Side-chain replacements in an antibody Fv against a HEAT repeat protein

A phenylalanine on one of the target's helices lay where both antibody chains met the site. The target was a HEAT repeat domain-containing protein from Thermomonosporaceae, and the binder was an Fv, made of VH and VL.

Target sequence: MPEPRFARALERMRSQDPAEREKGFDFLREHADSYVDDLITAFTQEPDPDFRCLLLELIAEARDPRALPVLTRHLDTPDPDDPLQFWAVRGLEMLDTPEAHRALTQARAQGLIL

Starting design: VH: QVQLQESGPGLVKPSETLSLTCTVSGFSKKSFSWHWVRQAPGKGLEWLGVIKKGGKTNYNTPFTSRLTISVDTSKNQFSLKLSSVTAADTAVYYCARIYQLGLAHWGQGTLVTVSS VL: EIVLTQSPDFQSVTPKEKVTITCRASQSILRYLHWYQQKPDQSPKLLIKHAKFLESGIPSRFSGSGSGTDFTLTINSLEAEDAATYYCQQDHSYPYTFGQGTKLEIK

Folding the sequences together gives this model.
């Protein structure tokens, strides 16, 4: 079940006030490792491309192995300009596990990333 | 590697249309966003606009009535047209491309002079 | 429109010194700020993406920091080839904008 503090921070990230958006983002960045499952669920359900990028950044910052599937999935994107691919690559690098390195090596061999 | 090259006339008369083409080669996927940036002599960088996958564009505010960016996906080319030019439009024009984050790939630039 | 204001406009520095260039955004852009280096008669070169991530091939003496409205580019132990103009740029919101530039010269 989503924590009330997670839901509140996520709501702040949608505010029309830029300062409120920053507060929500910074709270989740500081506590990302506590909300990994909530972040992945929110990302999976999020339709807005820009908000998806913020959520994937937070998932990458969590440095949690539970993120491996979602990060790996976004190595194969039709748009190499997509900031989701950046966070996929960066998140896998920060995980620094054998599975993460294998995923990166395979993606480079397949020409999906440079 | 990805390479971008601008081409087009170096001299354009006032009130006419500036027209440039950017040709892309190297690592390439079917989806992309392509940017134009210019720099007047001795001045800073000015973002002009972008064309994204599907043809959607965004133009910097001063250029919304004069600027057209278009793409020919079959040739890996995209174009800039800037109408009604004046001497203030004299600049080096760059095409540029985001890779993941930031404008990672730039053309060499082409100087366009607006003069009678 | 988001205005980026760099400081200083110009700095003359001695090799081996630490150099700091700042960029202030008129409203929060989170971390959607990039740094570019431009040498005379050359295209801009991406140095730092998303406030702090060093682009591939860029020397480790370059680093970036900041979020929200205040950002910093740092060159630790300046080298002669670092003489250039440096620009910050945001892609948080359209229209994308650049700072006015900071020119570094070597004494």
């Amino acid at each position: 079940m989503p924590e009330p503090r997670f839901a509140r921070a996520l709501e702040r990230m949608r505010s029309q006030d830029p300062a409120e958006r920053e507060k929500g983002f910074d709270f989740l960045r500081e506590h990302a490792d506590s909300y990994v499952d909530d972040l992945i669920t929110a990302f999976t359900q999020e339709p807005d491309p820009d908000f998806r990028c913020l959520l994937l950044e937070l998932i990458a910052e969590a440095r949690d192995p539970r993120a491996l599937p979602v990060l790996t999935r976004h190595l194969d994107t039709p748009d190499p300009d997509d900031p989701l691919q950046f966070w996929a690559v960066r998140g896998l690098e920060m995980l620094d596990t054998p599975e993460a390195h294998r995923a990166l090596t395979q993606a480079r061999a397949q020409g999906l990333i440079l | 590697q990805v390479q971008l090259q601008e081409s087009g006339p170096g001299l354009v008369k006032p009130s006419e249309t500036l027209s440039l083409t950017c040709t892309v080669s190297g690592f390439s996927k079917k989806s992309f966003s392509w940017h134009w940036v210019r720099q007047a002599p001795g001045k800073g960088l000015e973002w002009l606009g972008v064309i994204k996958k599907g043809g959607k564009t965004n133009y910097n505010t001063p250029f919304t009535s004069r600027l057209t960016i278009s793409v020919d996906t079959s040739k890996n080319q995209f174009s800039l047209k800037l109408s009604s030019v004046t001497a203030a439009d004299t600049a080096v024009y760059y095409c540029a491309r985001i890779y993941q984050l930031g404008l990672a790939h730039w053309g060499q630039g082409t100087l366009v002079t607006v003069s009678s | 429109e988001i205005v980026l204001t760099q400081s200083p406009d110009f700095q003359s520095v001695t090799p081996k010194e630490k150099v700091t260039i700042t960029c202030r955004a008129s409203q929060s852009i989170l971390r959607y700020l990039h740094w570019y280096q431009q040498k005379p008669d050359q295209s801009p070169k991406l140095l730092i993406k998303h406030a702090k991530f060093l682009e591939s091939g860029i020397p480790s003496r370059f680093s970036g920091s900041g979020s929200g409205t205040d950002f910093t580019l740092t060159i630790n132990s300046l080298e002669a080839e670092d003489a250039a103009t440096y620009y910050c740029q945001q892609d948080h919101s359209y229209p994308y904008t650049f700072g006015q530039g900071t020119k570094l010269e070597i004494k």

Every structure and binding outcome here was predicted, and none was measured. Numbering runs sequentially along each chain rather than by an antibody scheme, and binder residues carry a VH or VL label.

That phenylalanine, target F86, initially touched VH Q100 and L101 and VL K49 and F53. VH also reached the target loop at P80 and D81, while VL lay across the helices. Each step altered the template, meaning the best design up to that point.

Step 1. On this prediction, VL R31W made binding far weaker. The arginine in CDR-L1 had rested against target F25 and R29 and formed a salt bridge with D26. With tryptophan, the complex could not be placed reliably. Lost charge pairing or added bulk may have outweighed any relief from repulsion by target R29.

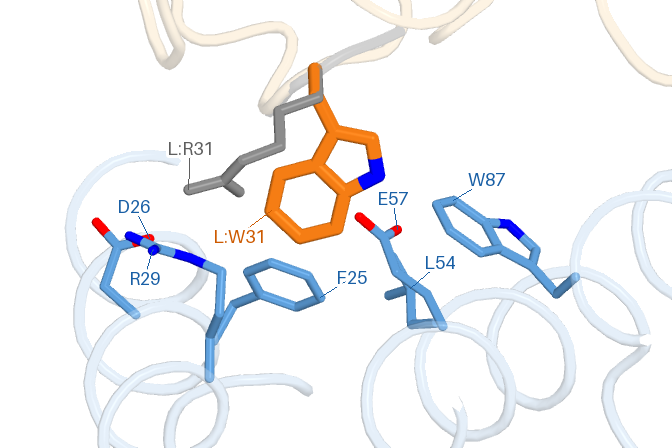
VL R31W, overlaid on the earlier pose, with the old side chain gray, the new one orange and target residues, including F25, D26 and R29, blue. In every panel, a dashed line is a polar contact in that particular model; a bond that most other predictions lack is treated as absent in the text.

Step 2. Per the model, VH Y99R probably lowered affinity sharply. This CDR-H3 tyrosine had lain against target L114 and hydrogen-bonded to its backbone. The variant had no dependable pose, so a poor fit for a long, positive side chain was only an inference.

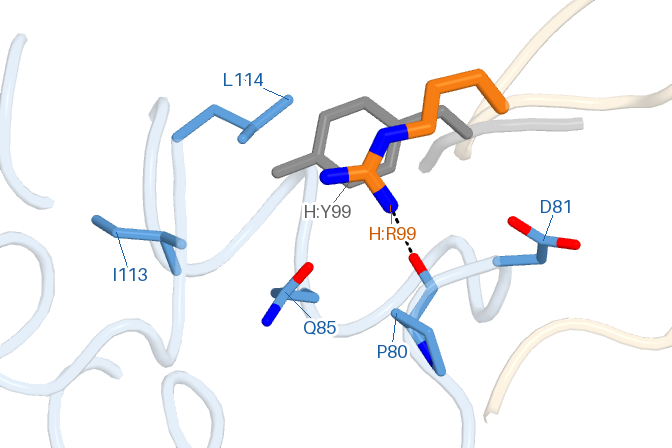
VH Y99R beside target P80, D81 and L114.

Step 3. VH Q100F was flagged for a large drop in predicted affinity. The CDR-H3 glutamine had made a backbone-to-backbone hydrogen bond with target P80, hydrogen-bonded to Q85 and packed against Q85 and F86. Phenylalanine, whose ring cannot supply glutamine's hydrogen bonds, left the binding mode uncertain.

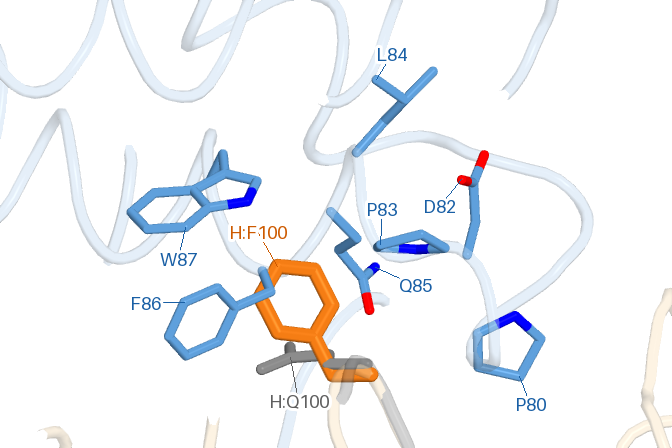
VH Q100F, overlaid on the earlier pose, with target P80, Q85 and F86.

Step 4. Modelled binding after VH Q100V was far weaker. No trustworthy arrangement replaced the glutamine's contacts with target P80, Q85 and F86. Valine is short and nonpolar, so excess bulk alone could not explain the losses at this position.

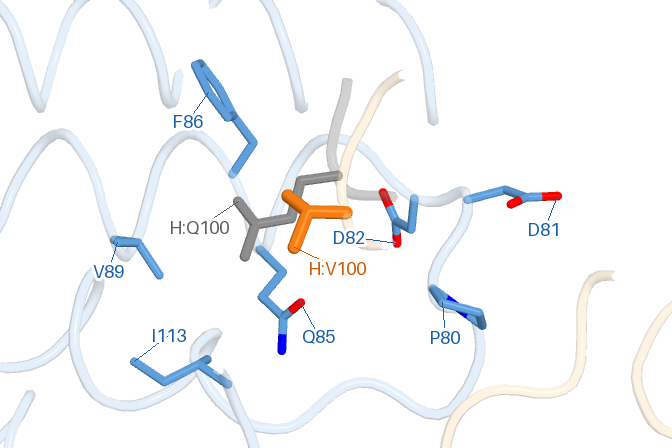
VH Q100V near target P80, Q85 and F86.

Step 5. Carrying VH R97H and VH Y99R, the binder was expected to attach much less firmly. Within CDR-H3, the original arginine had lacked a steady target contact, whereas the tyrosine had held target L114. The variant's placement was unresolved. VH Y99R had been damaging alone, so the histidine's effect could not be read.

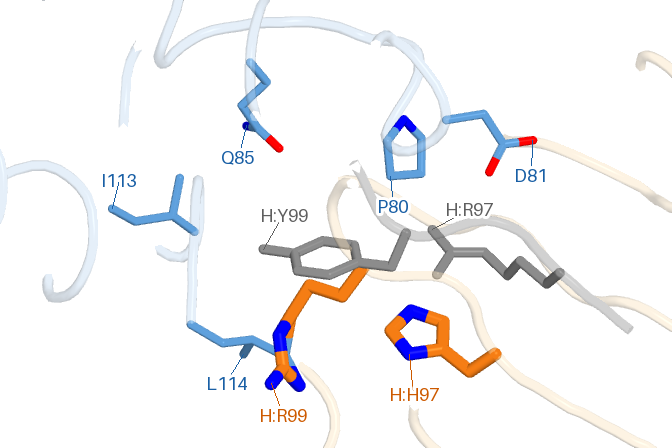
VH Y99R and VH R97H with target P80, D81 and L114.

Step 6. On this prediction, VL H92Y strengthened binding, and the variant became the template. The CDR-L3 histidine had made no lasting contact, but tyrosine hydrogen-bonded to target R21, plausibly through its longer reach. CDR-L1 shifted too: VL Q27, S28 and L30 gained packing against target P18, E22 and F25, respectively, while VL R31 left F25.

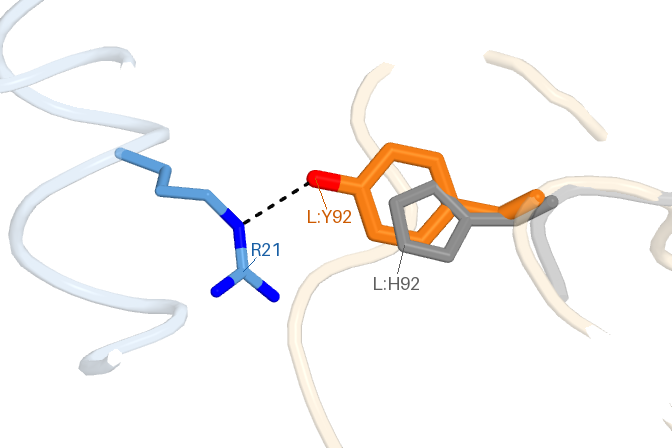
VL H92Y and target R21.

Step 7. Per the model, VL Q27H probably reduced affinity. The CDR-L1 glutamine had packed against target P18, which histidine only grazed. VL Y92 gained packing against target R21, apparently too little to compensate. The flexible glutamine may have fitted this edge better than a ring.

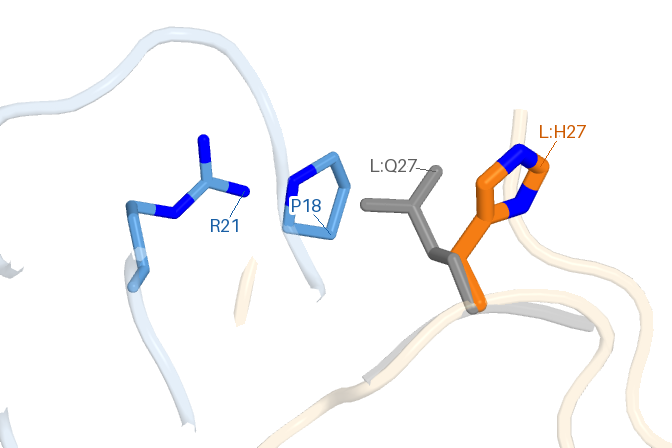
VL Q27H beside target P18 and R21.

Step 8. VH Y99F registered a steep fall in computed affinity. In this template, tyrosine touched target P80 and L114 and hydrogen-bonded to the L114 backbone. Phenylalanine kept only the L114 packing, suggesting that an aromatic ring here depended on its hydroxyl.

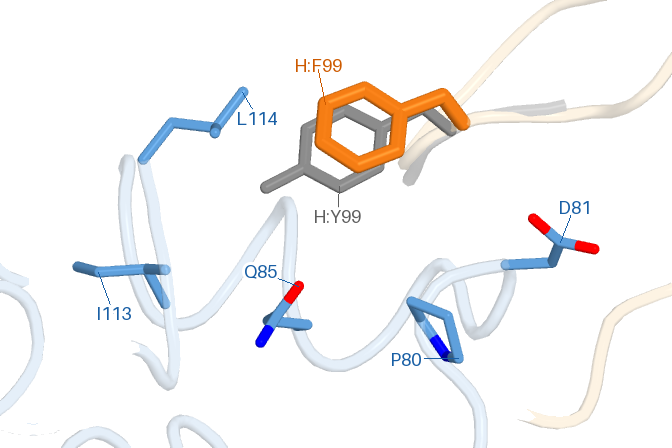
VH Y99F with target P80 and L114.

Step 9. Predicted binding after VH S31H was about the same, and the template stayed unchanged. The CDR-H1 serine had brushed target D79, and histidine brushed D79 and P80. Neither seemed engaged enough to matter.

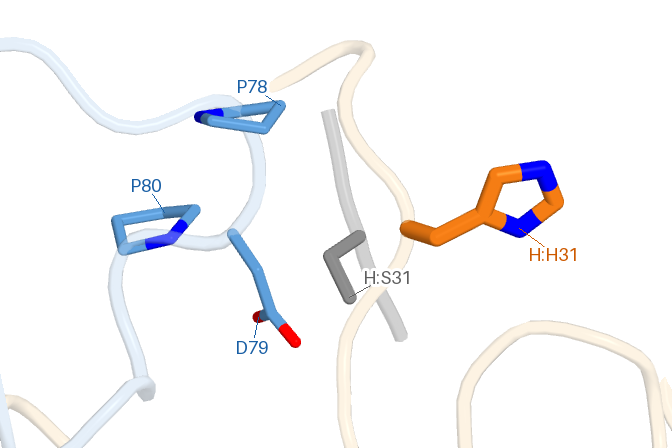
VH S31H near target P78, D79 and P80.

Step 10. With VH Q100V and VL K52Y, the binder was expected to hold far less firmly. The glutamine had engaged target P80, Q85 and F86, and the CDR-L2 lysine had formed a salt bridge with target E61. No reliable complex emerged. Since the valine had caused a large loss alone, this said little about the tyrosine.

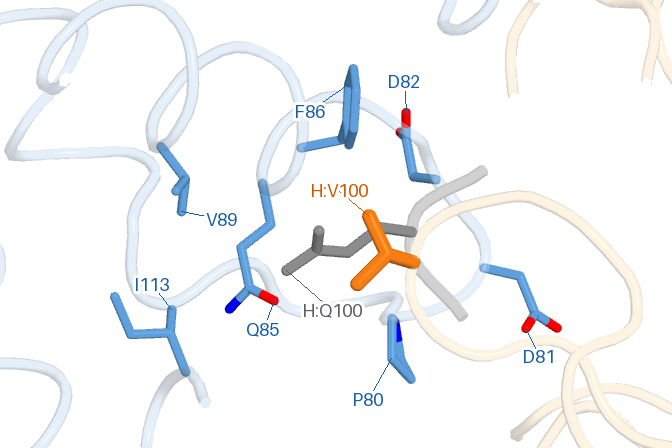
VH Q100V with target P80, Q85 and F86.

Step 11. On this prediction, VL K52E made binding stronger, and it was carried forward. The salt bridge to target E61 gave way to neighbouring negative charges, which would ordinarily repel. The contacts did not explain the gain.

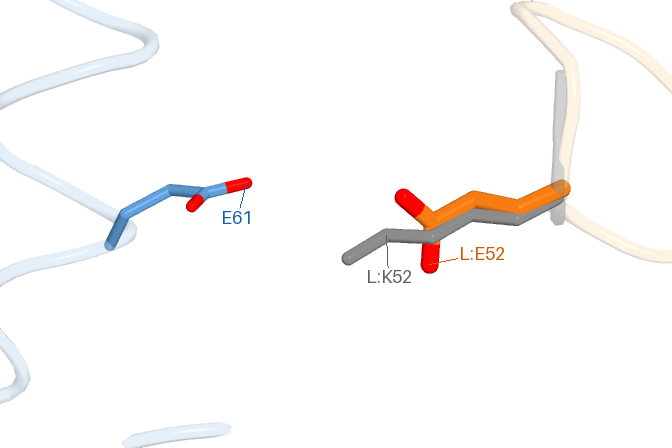
VL K52E beside target E61.

Step 12. Per the model, VL S28Y probably lowered affinity. Both residues packed against target P18 and E22 from CDR-L1, but only serine hydrogen-bonded to E22. Tyrosine presumably carried its hydroxyl too far out to keep that bond.

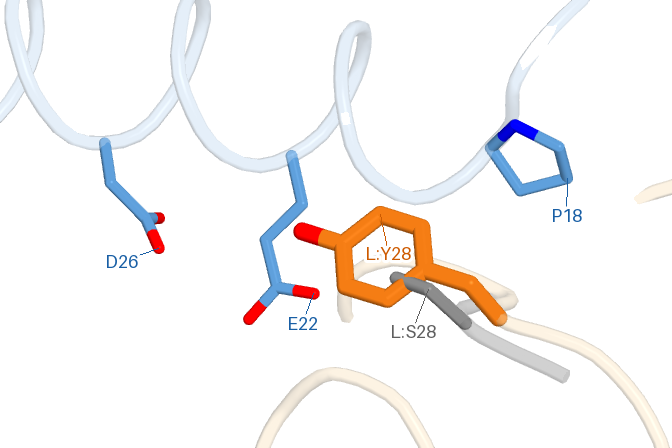
VL S28Y with target P18, E22 and D26.

Step 13. For VL Q27R, predicted affinity went sharply down. Glutamine by then only skimmed target P18 and R21, and arginine kept just the faint P18 contact. Repulsion from target R21 was possible, but such small contact changes hardly accounted for the size of the loss.

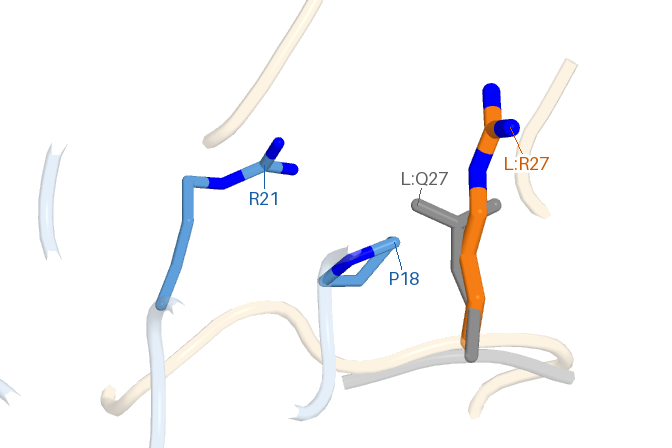
VL Q27R near target P18 and R21.

Step 14. Computed binding after VH Y99P was much weaker. Tyrosine's packing and its hydrogen bond to target L114 gave way to glancing contacts with P80 and D81. Neighbouring VH Q100 also lost its backbone bond to target P80, suggesting that proline's constrained backbone distorted CDR-H3.

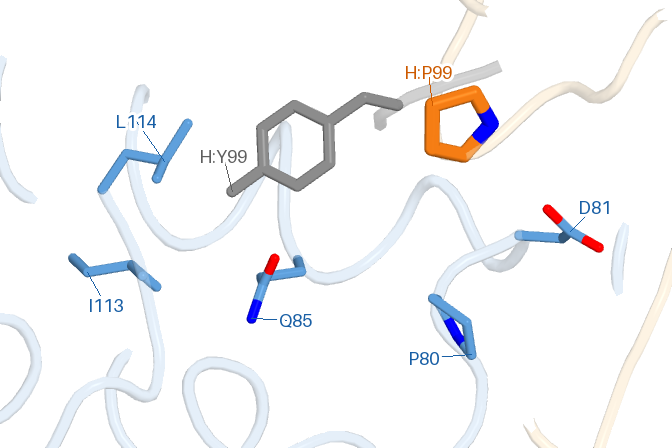
VH Y99P with target P80, D81 and L114.

Step 15. Carrying VH F32Y, the binder was expected to attach about as firmly, and the replacement was not kept. Packing by this CDR-H1 ring moved from target D79 to P80, apparently an even trade.

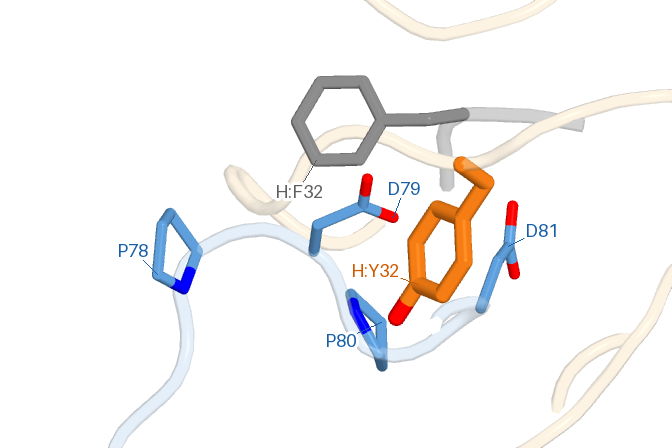
VH F32Y beside target D79 and P80.

Step 16. On this prediction, VH R97H left binding essentially unchanged, so the template retained arginine. Histidine packed against target D81, which arginine had only brushed, without evident benefit. Although the template had changed, this supported VH Y99R as the main problem in step 5.

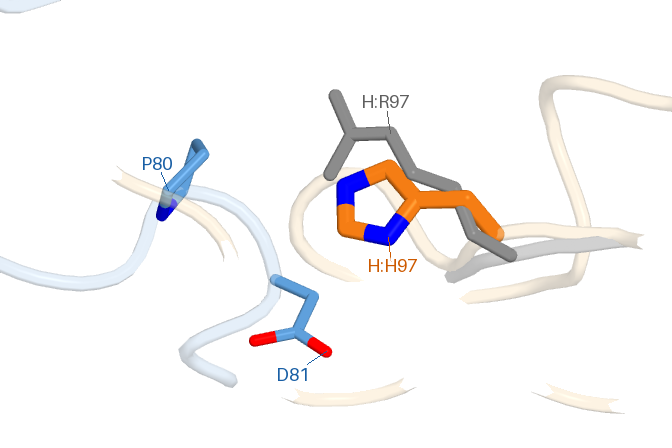
VH R97H near target P80 and D81.

Step 17. Per the model, VH Y99D together with VL Y32H probably boosted affinity, and both entered the template. Aspartate gave up the tyrosine's hold on target L114 and scarcely reached P80. In CDR-L1, histidine only grazed target L54, where tyrosine had packed, and framework residue VL K49 lost its packing against target F86. These thinner contacts did not explain the gain, and neither replacement was tested alone. The L114 hydrogen bond was evidently dispensable in this combination.

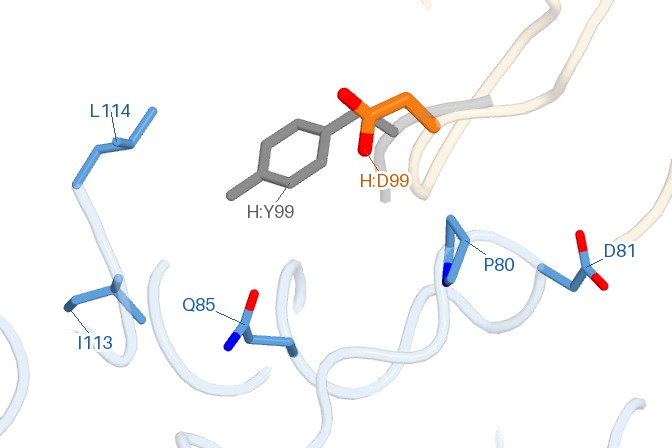
VH Y99D with target P80, D81 and L114.

Step 18. VH Q100L was flagged as far lower in predicted affinity. Leucine preserved packing against target F86 but lost the hydrogen bonds to Q85 and the P80 backbone. Taken with phenylalanine and valine, it suggested that nonpolar packing could not substitute for glutamine's polar fit.

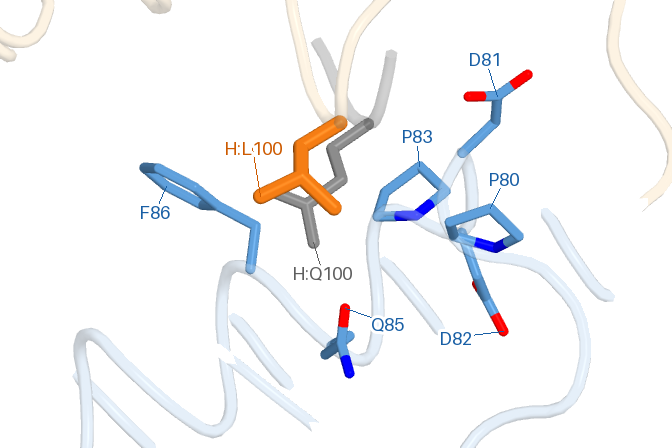
VH Q100L beside target P80, Q85 and F86.

The best design overall came from step 17 and carried VH Y99D with VL Y32H, K52E and H92Y. Its predicted binding was far better than the starting design's, and its interface was modelled with confidence.

Final design: VH: QVQLQESGPGLVKPSETLSLTCTVSGFSKKSFSWHWVRQAPGKGLEWLGVIKKGGKTNYNTPFTSRLTISVDTSKNQFSLKLSSVTAADTAVYYCARIDQLGLAHWGQGTLVTVSS VL: EIVLTQSPDFQSVTPKEKVTITCRASQSILRHLHWYQQKPDQSPKLLIKHAEFLESGIPSRFSGSGSGTDFTLTINSLEAEDAATYYCQQDYSYPYTFGQGTKLEIK

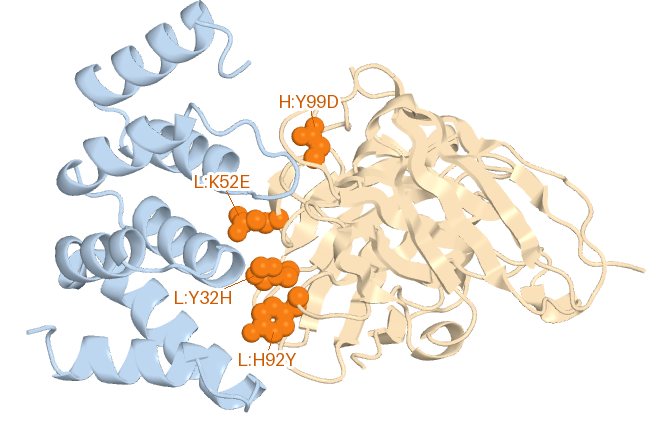
The final complex, with the target pale blue, the binder pale orange and side chains that differ from the start as orange spheres.

On the VH side, the predictions favored glutamine at position 100, hydrogen-bonded to target P80 and Q85 and resting against F86. VH S33 bonded to target D81, while VH L101 and VL F53 supplied hydrophobic packing around target F86, and VL H50 met target E57 and W87. Those supporting positions were never varied.

On the VL side, they favored tyrosine at 92 to reach target R21, a small hydrogen-bonding serine at 28 for target E22, and glutamine at 27 beside target P18. Arginine was preferred to tryptophan at VL 31, where it ended in salt bridges with target E57 and E61. Glutamate at VL 52 and the pairing of VH D99 with VL H32 were also favored, for reasons the contacts left open.

The predictions argued against nonpolar replacements at VH 100, against arginine, phenylalanine or proline at VH 99, and against histidine or arginine at VL 27 and tyrosine at VL 28.